# Side-chain replacements in a minibinder against a Robiginitomaculaceae toxin

The target is a toxin from Robiginitomaculaceae, or possibly one domain of it.

Target sequence: MAAPIFSPAAQADIEDIYHYTLQNWGIEQAEKYIRALGASCHDLGYGSKRGLDVGNIRPGYKKLSCGSHFIFFKVTDTEKTEIIRILHQSMDVDRHL

Starting binder, a 94-residue miniprotein: MSRRDAERLRRIRRIAFRRPSREAERAVEEARRALRRAGYSDEAIEEEEEELDPEFLAAHREEVERALDRAEHALSKVQFESAVEAARRRLRRR

Structure prediction before any mutation:
């Protein structure tokens, strides 16, 4: 197991999440939230957290709840976690994934 | 290099190319040095060529693994932190 990699779309999601949380909740809450999100991604890469299979939506994809978001990821081989998207839980997954 | 090591090195370099930083550059260089000490030619390293030589790697397997792990960790951090910093830049302009 190793540190996760982030797709370009996931990096854009992180940017948007931090921007939104800072504007709506202030710097302290935004930092706390983004650190929790990063920790969950780290835990997925190193295997201390496991996600739920969402193969009925996208074959090979899994998700993990973190705060108000789902982290969508897949595991290439048994050793590499790629973070694909980080979407608010209210979003239509079919449209955004 | 083994197929797996070649794939890891390719990914490491692609990420470092997209988001250059001193941390990323050091991590890539450490990985390259470990591969050289394990006996891969400069050409195999630069071309990211698949080269199957398990006996060649046996004496240096742990060193190569640690260097590639450190590089992957550093680049994962760079990807995440670059996204956060991009958001900070947007807010400073407002």
């Amino acid at each position: 197991m190793a540190a996760p990699i982030f797709s370009p779309a996931a990096q854009a999601d992180i940017e948007d999440i931090y921007h939104y949380t800072l504007q709506n909740w202030g710097i302290e809450q935004a930092e706390k939230y983004i650190r929790a999100l990063g920790a969950s991604c780290h835990d997925l890469g190193y295997g201390s957290k496991r996600g739920l299979d969402v193969g009925n939506i996208r074959p090979g994809y899994k998700k993990l709840s973190c705060g108000s978001h789902f982290i969508f990821f897949k595991v290439t081989d048994t050793e590499k976690t790629e973070i694909i998207r980080i979407l608010h839980q209210s979003m239509d997954v079919d449209r955004h994934l | 290099m083994s197929r797996r090591d070649a794939e890891r090195l390719r990914r490491i370099r692609r990420i470092a190319f997209r988001r250059p930083s001193r941390e990323a550059e050091r991590a890539v260089e450490e990985a390259r040095r470990a591969l050289r000490r394990a006996g891969y030619s400069d050409e195999a390293i630069e071309e990211e060529e698949e080269e199957l030589d398990p006996e060649f790697l046996a004496a240096h397997r742990e060193e190569v693994e640690r260097a590639l792990d450190r590089a992957e960790h550093a680049l994962s951090k760079v990807q995440f932190e670059s996204a956060v910093e991009a958001a900070r830049r947007r807010l400073r302009r407002r």

The site is a helical face of the target that includes Gln11, Ile14, Glu15, Tyr18 and Ile34, bordered by the loop from Ala3 to Phe6 and by Lys80 on a strand. The binder meets it mainly with its fourth helix. Every structure and binding effect here comes from computation rather than experiment. Each mutant carries replacements in the binder and is compared with the incumbent, the best design so far.

1. Q79S replaces a glutamine that hydrogen-bonds to the backbone of target Phe6 and rests against Phe6 and Gln11. R94H changes a terminal arginine that grazes target His19 and Gln23. The mutant is a far poorer predicted binder, with no reliable placement on the target. Serine may be too short to reach that backbone.

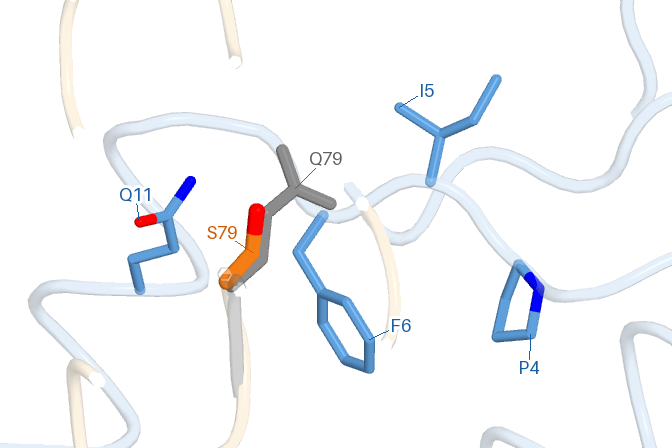
Q79S near target Phe6 and Gln11, with the old side chain gray, the new one orange and target residues blue. Each close-up shows one of several predicted models, with close polar atoms joined by dashes; the description keeps to bonds found in a majority of the models.

2. R11P removes a first-helix arginine lying against target Ile5 and Lys80, while Q79E turns the amide that bonds to target Phe6 into an acid. The predicted loss is large, and the binding mode becomes uncertain. Proline disrupts helices and glutamate normally cannot donate a hydrogen bond, so either could be responsible.

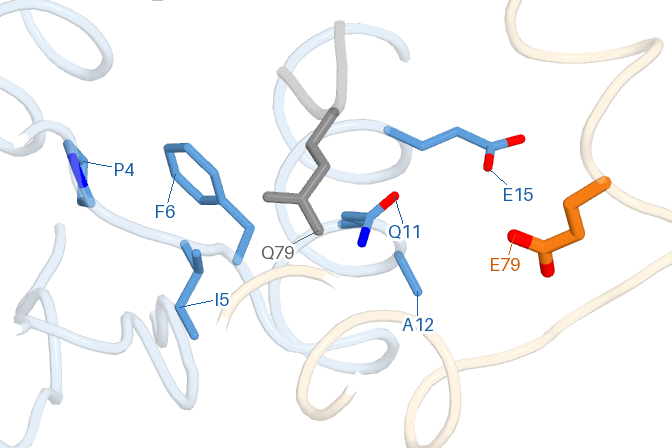
Q79E, overlaid on the incumbent's pose, near target Phe6 and Gln11.

3. R11E reverses the charge beside target Ile5 and Lys80, and A83G deletes a methyl group resting on target Gln11 and Ile14. The pair is predicted to strengthen binding and becomes the incumbent. Both new residues touch the target only lightly, but binder Ser82 gains a hydrogen bond to target Gln11. Glycine may let the helix settle closer, or losing arginine may ease repulsion from target Lys80.

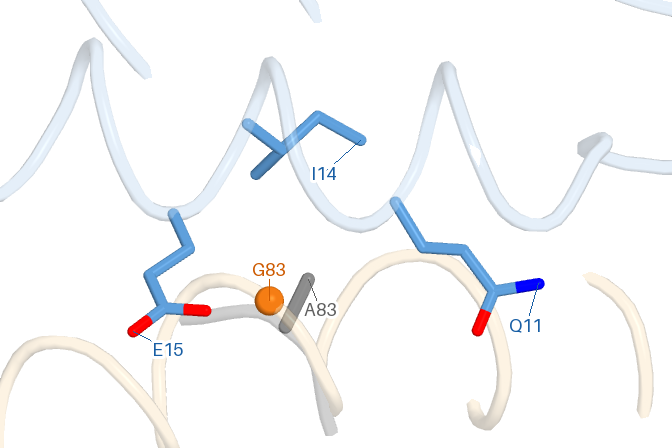
A83G beside target Gln11, Ile14 and Glu15.

4. K77T alters a lysine with no lasting target contact, and A86K lengthens an alanine resting on target Glu15. The mutant is a poorer predicted binder. Lys86 lies against Glu15 without forming a salt bridge, and Thr77 stays off the target. The contacts do not explain the loss, although threonine is a weaker helix former.

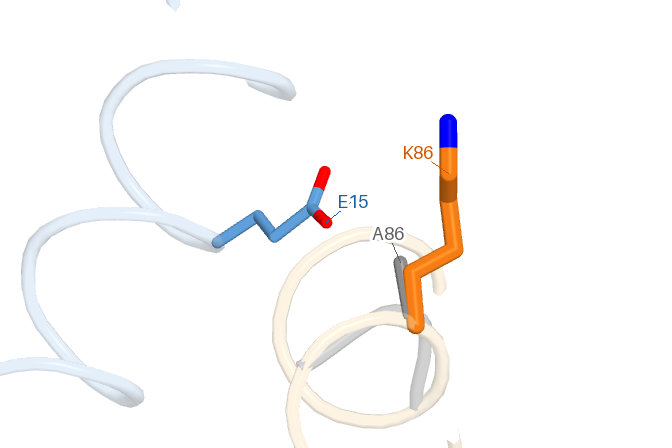
A86K beside target Glu15.

5. S82E replaces the serine bonded to target Gln11, and A86L enlarges the alanine at target Glu15. Together they are predicted to destabilize the complex severely, leaving no trustworthy pose. Both add bulk, and Glu82 may also bring unwelcome charge near the target's Glu15.

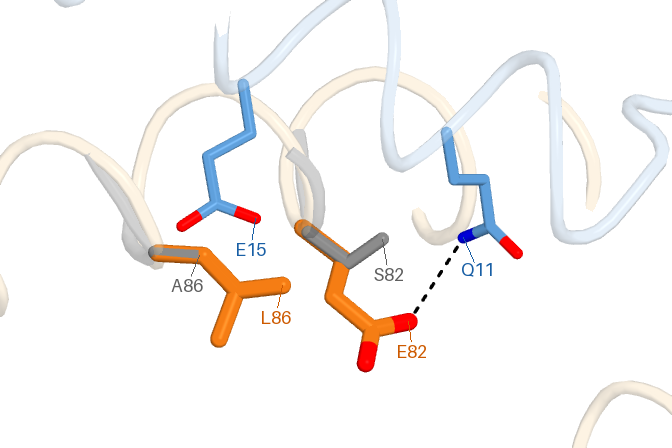
S82E and A86L near target Gln11 and Glu15.

6. S82D changes the same partner of target Gln11, while L91Y replaces a leucine packed against target His19, Leu22 and Gln23. Binding is predicted to weaken. Asp82 only brushes Gln11, and Tyr91 retains just Leu22. Binder Arg19 also loses a hydrogen bond to Gln11, and binder Arg8 approaches the like-charged target Lys80. The disturbed bonding around Gln11 is a plausible cause.

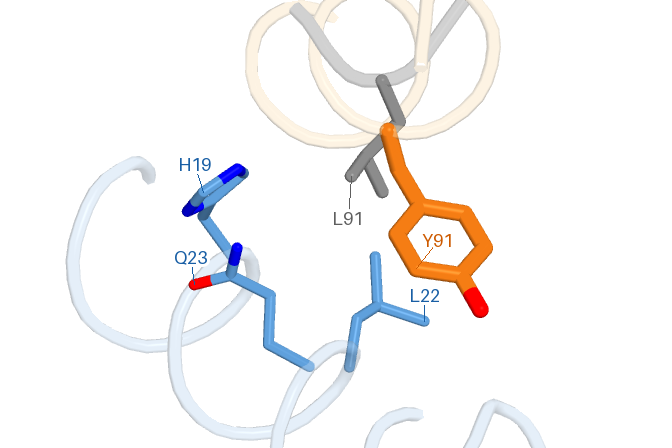
L91Y near target His19, Leu22 and Gln23.

7. E65R reverses a charge that makes no steady target contact, and Q79E changes the glutamine bonded to target Phe6. The result is a large predicted loss, with no dependable docking. Since position 65 lies off the interface, suspicion falls on Glu79.

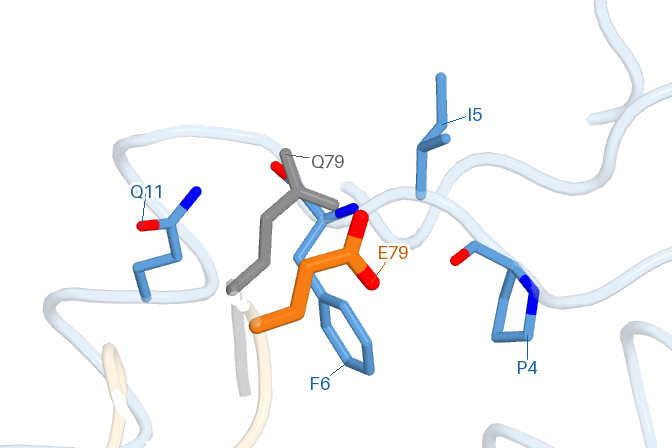
Q79E, overlaid on the incumbent's pose, beside target Pro4, Ile5, Phe6 and Gln11.

8. E72K replaces the glutamate that forms a salt bridge with target Lys80, and V84I enlarges a valine packed on target Tyr18. This mutant is a much poorer predicted binder whose position is unresolved. Lysine facing lysine should repel, and isoleucine might crowd the ring.

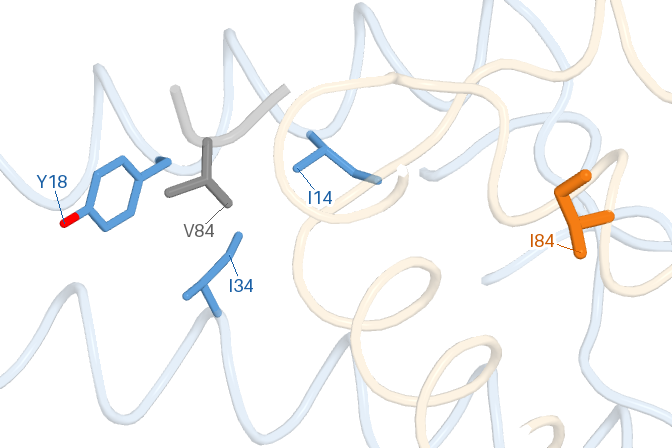
V84I, overlaid on the incumbent's pose, near target Ile14, Tyr18 and Ile34.

9. E72A removes the acid paired with target Lys80, and A87P replaces an alanine nestled among target Glu15, Tyr18 and His19. Predicted binding weakens sharply, and no convincing complex emerges. Alanine cannot keep the salt bridge, and proline probably distorts the contact helix.

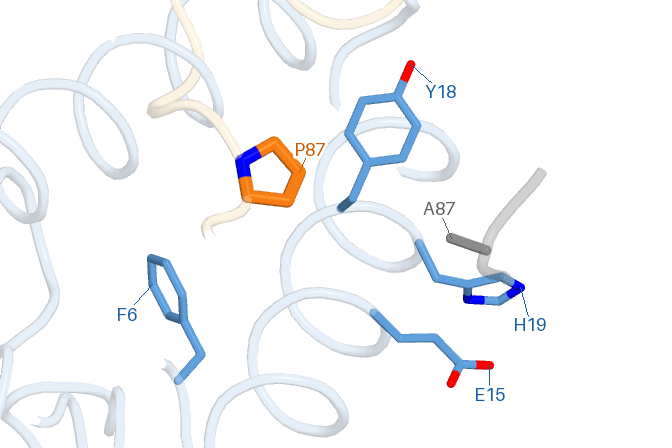
A87P, overlaid on the incumbent's pose, near target Glu15, Tyr18 and His19.

10. S76D and Q79E replace the residues that hydrogen-bond to the backbone of target Pro4 and Phe6, respectively. They are predicted to destabilize the complex greatly, and the pose is uncertain. Carboxylates are costly to remove from water and probably suit this stretch of backbone less than neutral polar groups do.

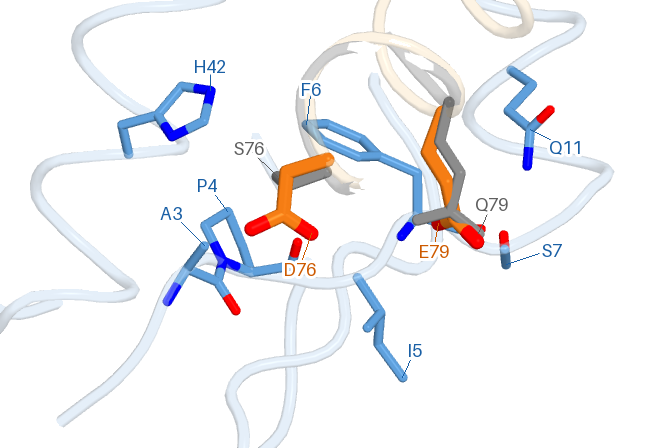
S76D and Q79E, overlaid on the incumbent's pose, along target Ala3 to Ser7.

11. E11D shortens a glutamate that skims target Ile5, and R88L removes the arginine paired with target Glu31. The predicted loss is large, with no secure placement. The missing salt bridge seems the likelier cause, since the other replacement preserves charge at a marginal contact.

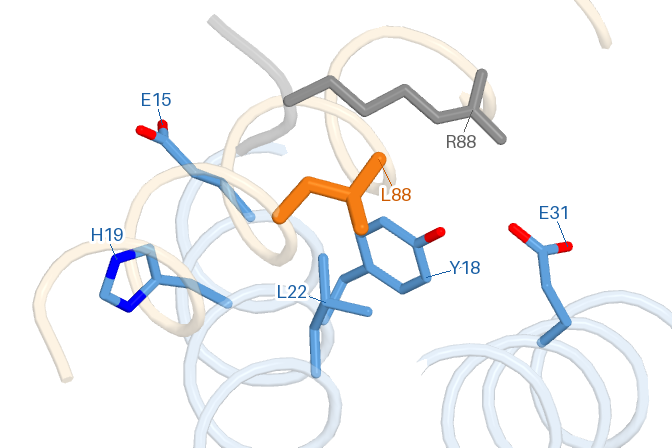
R88L, overlaid on the incumbent's pose, near target Tyr18 and Glu31.

12. V84M lengthens the valine on target Tyr18, and A87L enlarges the alanine touching target Glu15, Tyr18 and His19. The mutant is a far poorer predicted binder and cannot be docked reliably. Hydrophobic bulk helps only where there is room, and these helices may already fit closely.

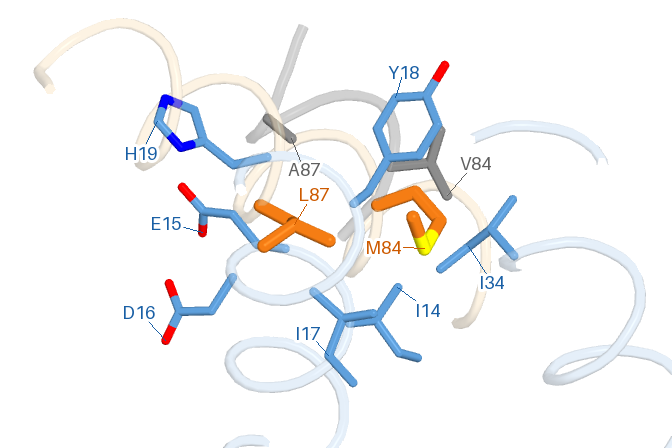
V84M and A87L, overlaid on the incumbent's pose, near target Glu15, Tyr18 and His19.

13. Q79E changes the amide bonded to target Phe6, while G83A restores alanine where glycine grazes target Gln11, Ile14 and Glu15. Binding is predicted to weaken greatly, without a credible pose. The starting design accommodates Ala83, so Glu79 is again the stronger suspect, although it is never tested alone.

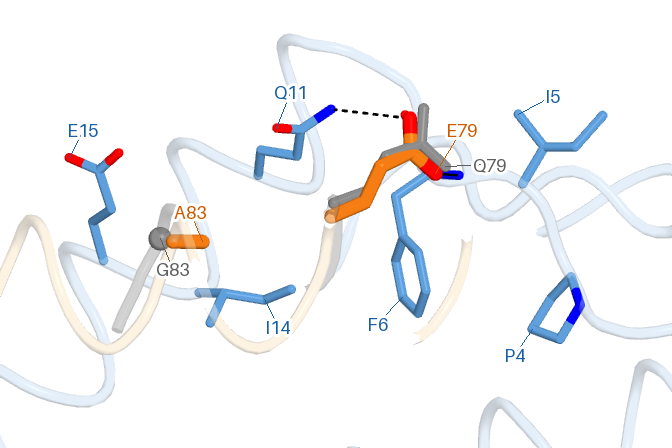
Q79E and G83A near target Phe6, Gln11 and Ile14.

14. G83P replaces that lightly touching glycine, and R94Q changes the terminal arginine, now without steady target contact. A large predicted loss follows. The binder adopts a different pose, with Pro83 against target Phe6 and Ile14 and Gln94 still free. A mid-helix proline plausibly upsets the original fit.

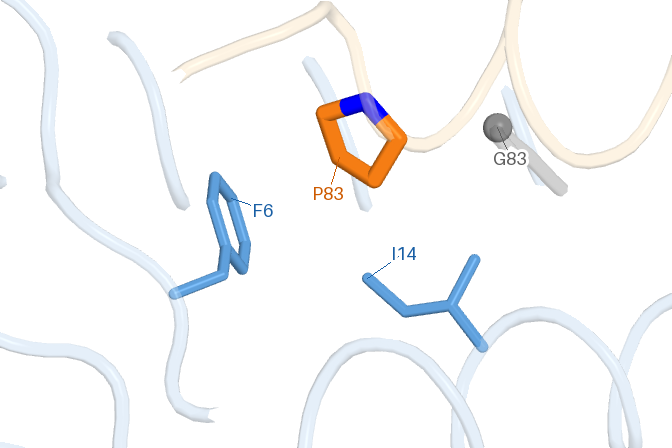
G83P near target Phe6 and Ile14, with the old binder overlaid on the new pose.

15. Q79L makes the partner of target Phe6 nonpolar, and L91W enlarges the leucine against target His19, Leu22 and Gln23. The pair is predicted to destabilize the complex strongly, and its arrangement is unclear. Leucine cannot make the backbone hydrogen bond, and tryptophan may be too bulky.

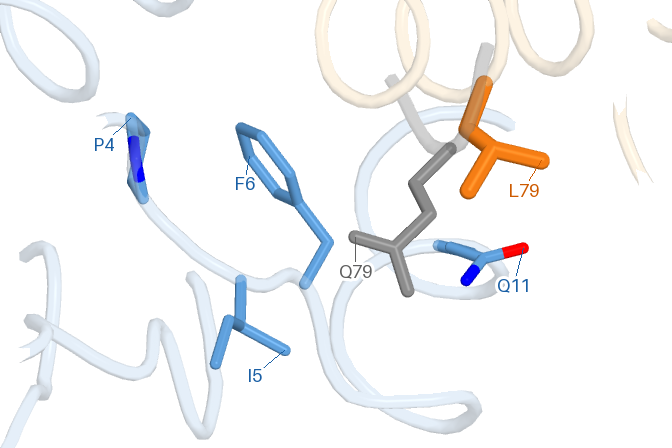
Q79L near target Phe6 and Gln11.

16. E72F replaces the acid bridging to target Lys80, and A87K lengthens the alanine among target Glu15, Tyr18 and His19. The mutant is a much poorer predicted binder with no well-defined pose. The salt bridge is necessarily forfeited, and lysine may not fit despite the acid nearby.

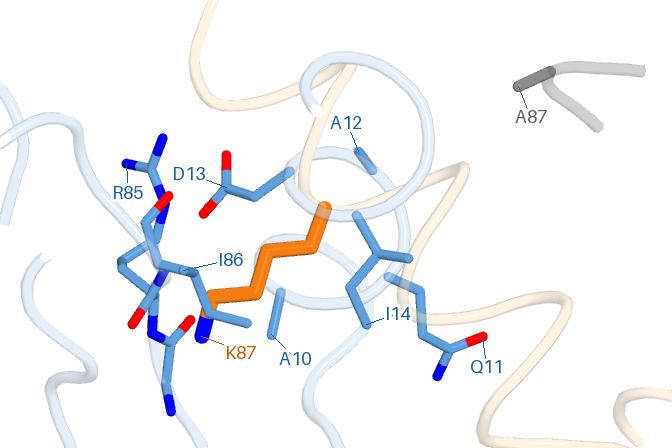
A87K, overlaid on the incumbent's pose, with target Ala10 to Ile14 and Ile84 to Ile86.

17. F80M replaces the ring packed against target Phe6, Ile14, Ile34 and Gly38. R90H replaces an arginine that bridges to target Glu15 and Asp16 and hydrogen-bonds to His19. The predicted loss is severe, and placement is unreliable. Methionine may fill the hydrophobic patch less well, while histidine is shorter than arginine and mostly uncharged.

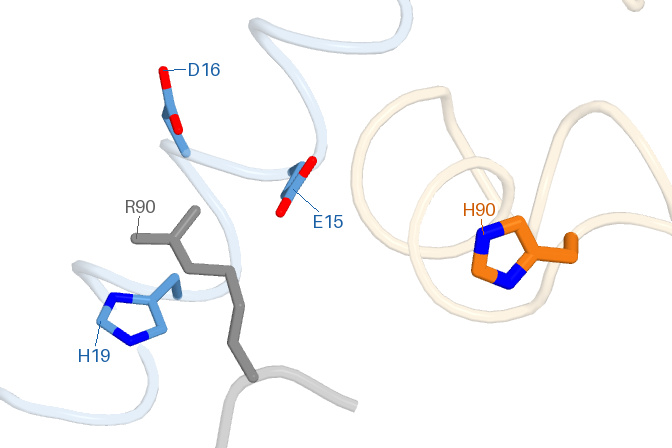
R90H near target Glu15, Asp16 and His19.

18. R19N changes a loop arginine bonded to target Gln11, and L91A trims the leucine against target His19, Leu22 and Gln23. They are predicted to stabilize the complex, and the mutant becomes the incumbent. Asn19 keeps the hydrogen bond, while Ala91 just brushes Leu22. Target Gln11 now bonds to the backbone of binder Gln79 instead of binder Ser82. Smaller side chains may allow better seating, though neither can take sole credit.

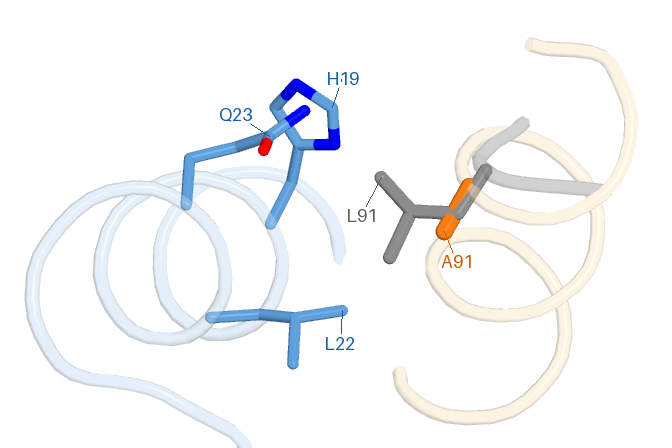
L91A near target His19, Leu22 and Gln23.

19. R32E in the second helix and F56V in the fourth change residues with no steady target contact. This mutant is a better predicted binder and becomes the incumbent. Neither new residue engages the target, so the contacts leave the gain unexplained.

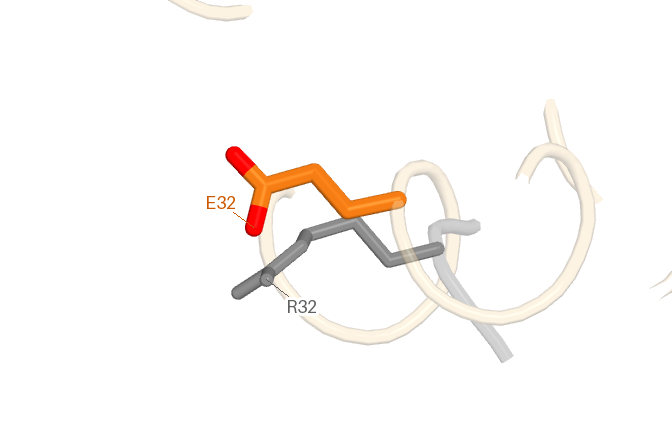
R32E, with no target residue close enough to draw.

The best design carries R11E, R19N, R32E, F56V, A83G and L91A. It is a far better predicted binder than the starting design, and its interface is modelled with confidence.

Final sequence: MSRRDAERLREIRRIAFRNPSREAERAVEEAERALRRAGYSDEAIEEEEEELDPEVLAAHREEVERALDRAEHALSKVQFESGVEAARRRARRR

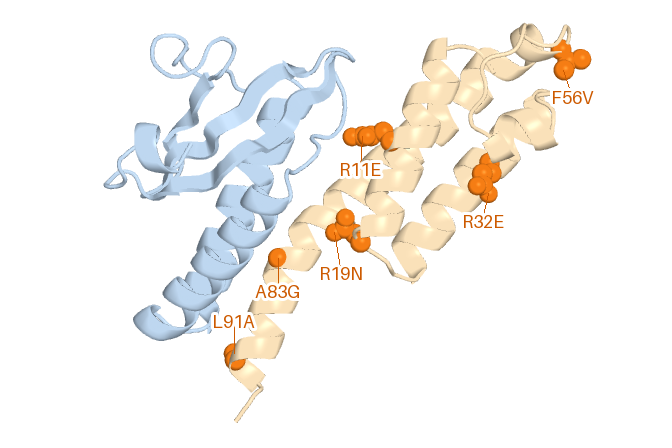
The final complex, with the target pale blue, the binder pale orange and side chains that differ from the start as orange spheres.

For this target, the predictions favor a closely fitting helix with an aromatic anchor, binder Phe80, against target Phe6, Ile14, Ile34 and Gly38. Neutral polar groups suit the target's loop: binder Ser76 and Gln79 bond to the backbone of target Pro4 and Phe6. Binder Asn19 and His73 add hydrogen bonds to target Gln11 and Tyr46. Complementary charges flank the core, with binder Glu72 meeting target Lys80, binder Arg88 meeting target Glu31, and binder Arg90 meeting target Glu15 and Asp16.

Along the target's helix, the predictions favor compact side chains: glycine at binder position 83, valine at 84 and alanine at 86, 87 and 91. They disfavor proline in the contact helix, acids at 76, 79 and 82, added bulk on this face and loss of the salt bridges. Because every mutant carries paired replacements, each single-position preference remains an inference.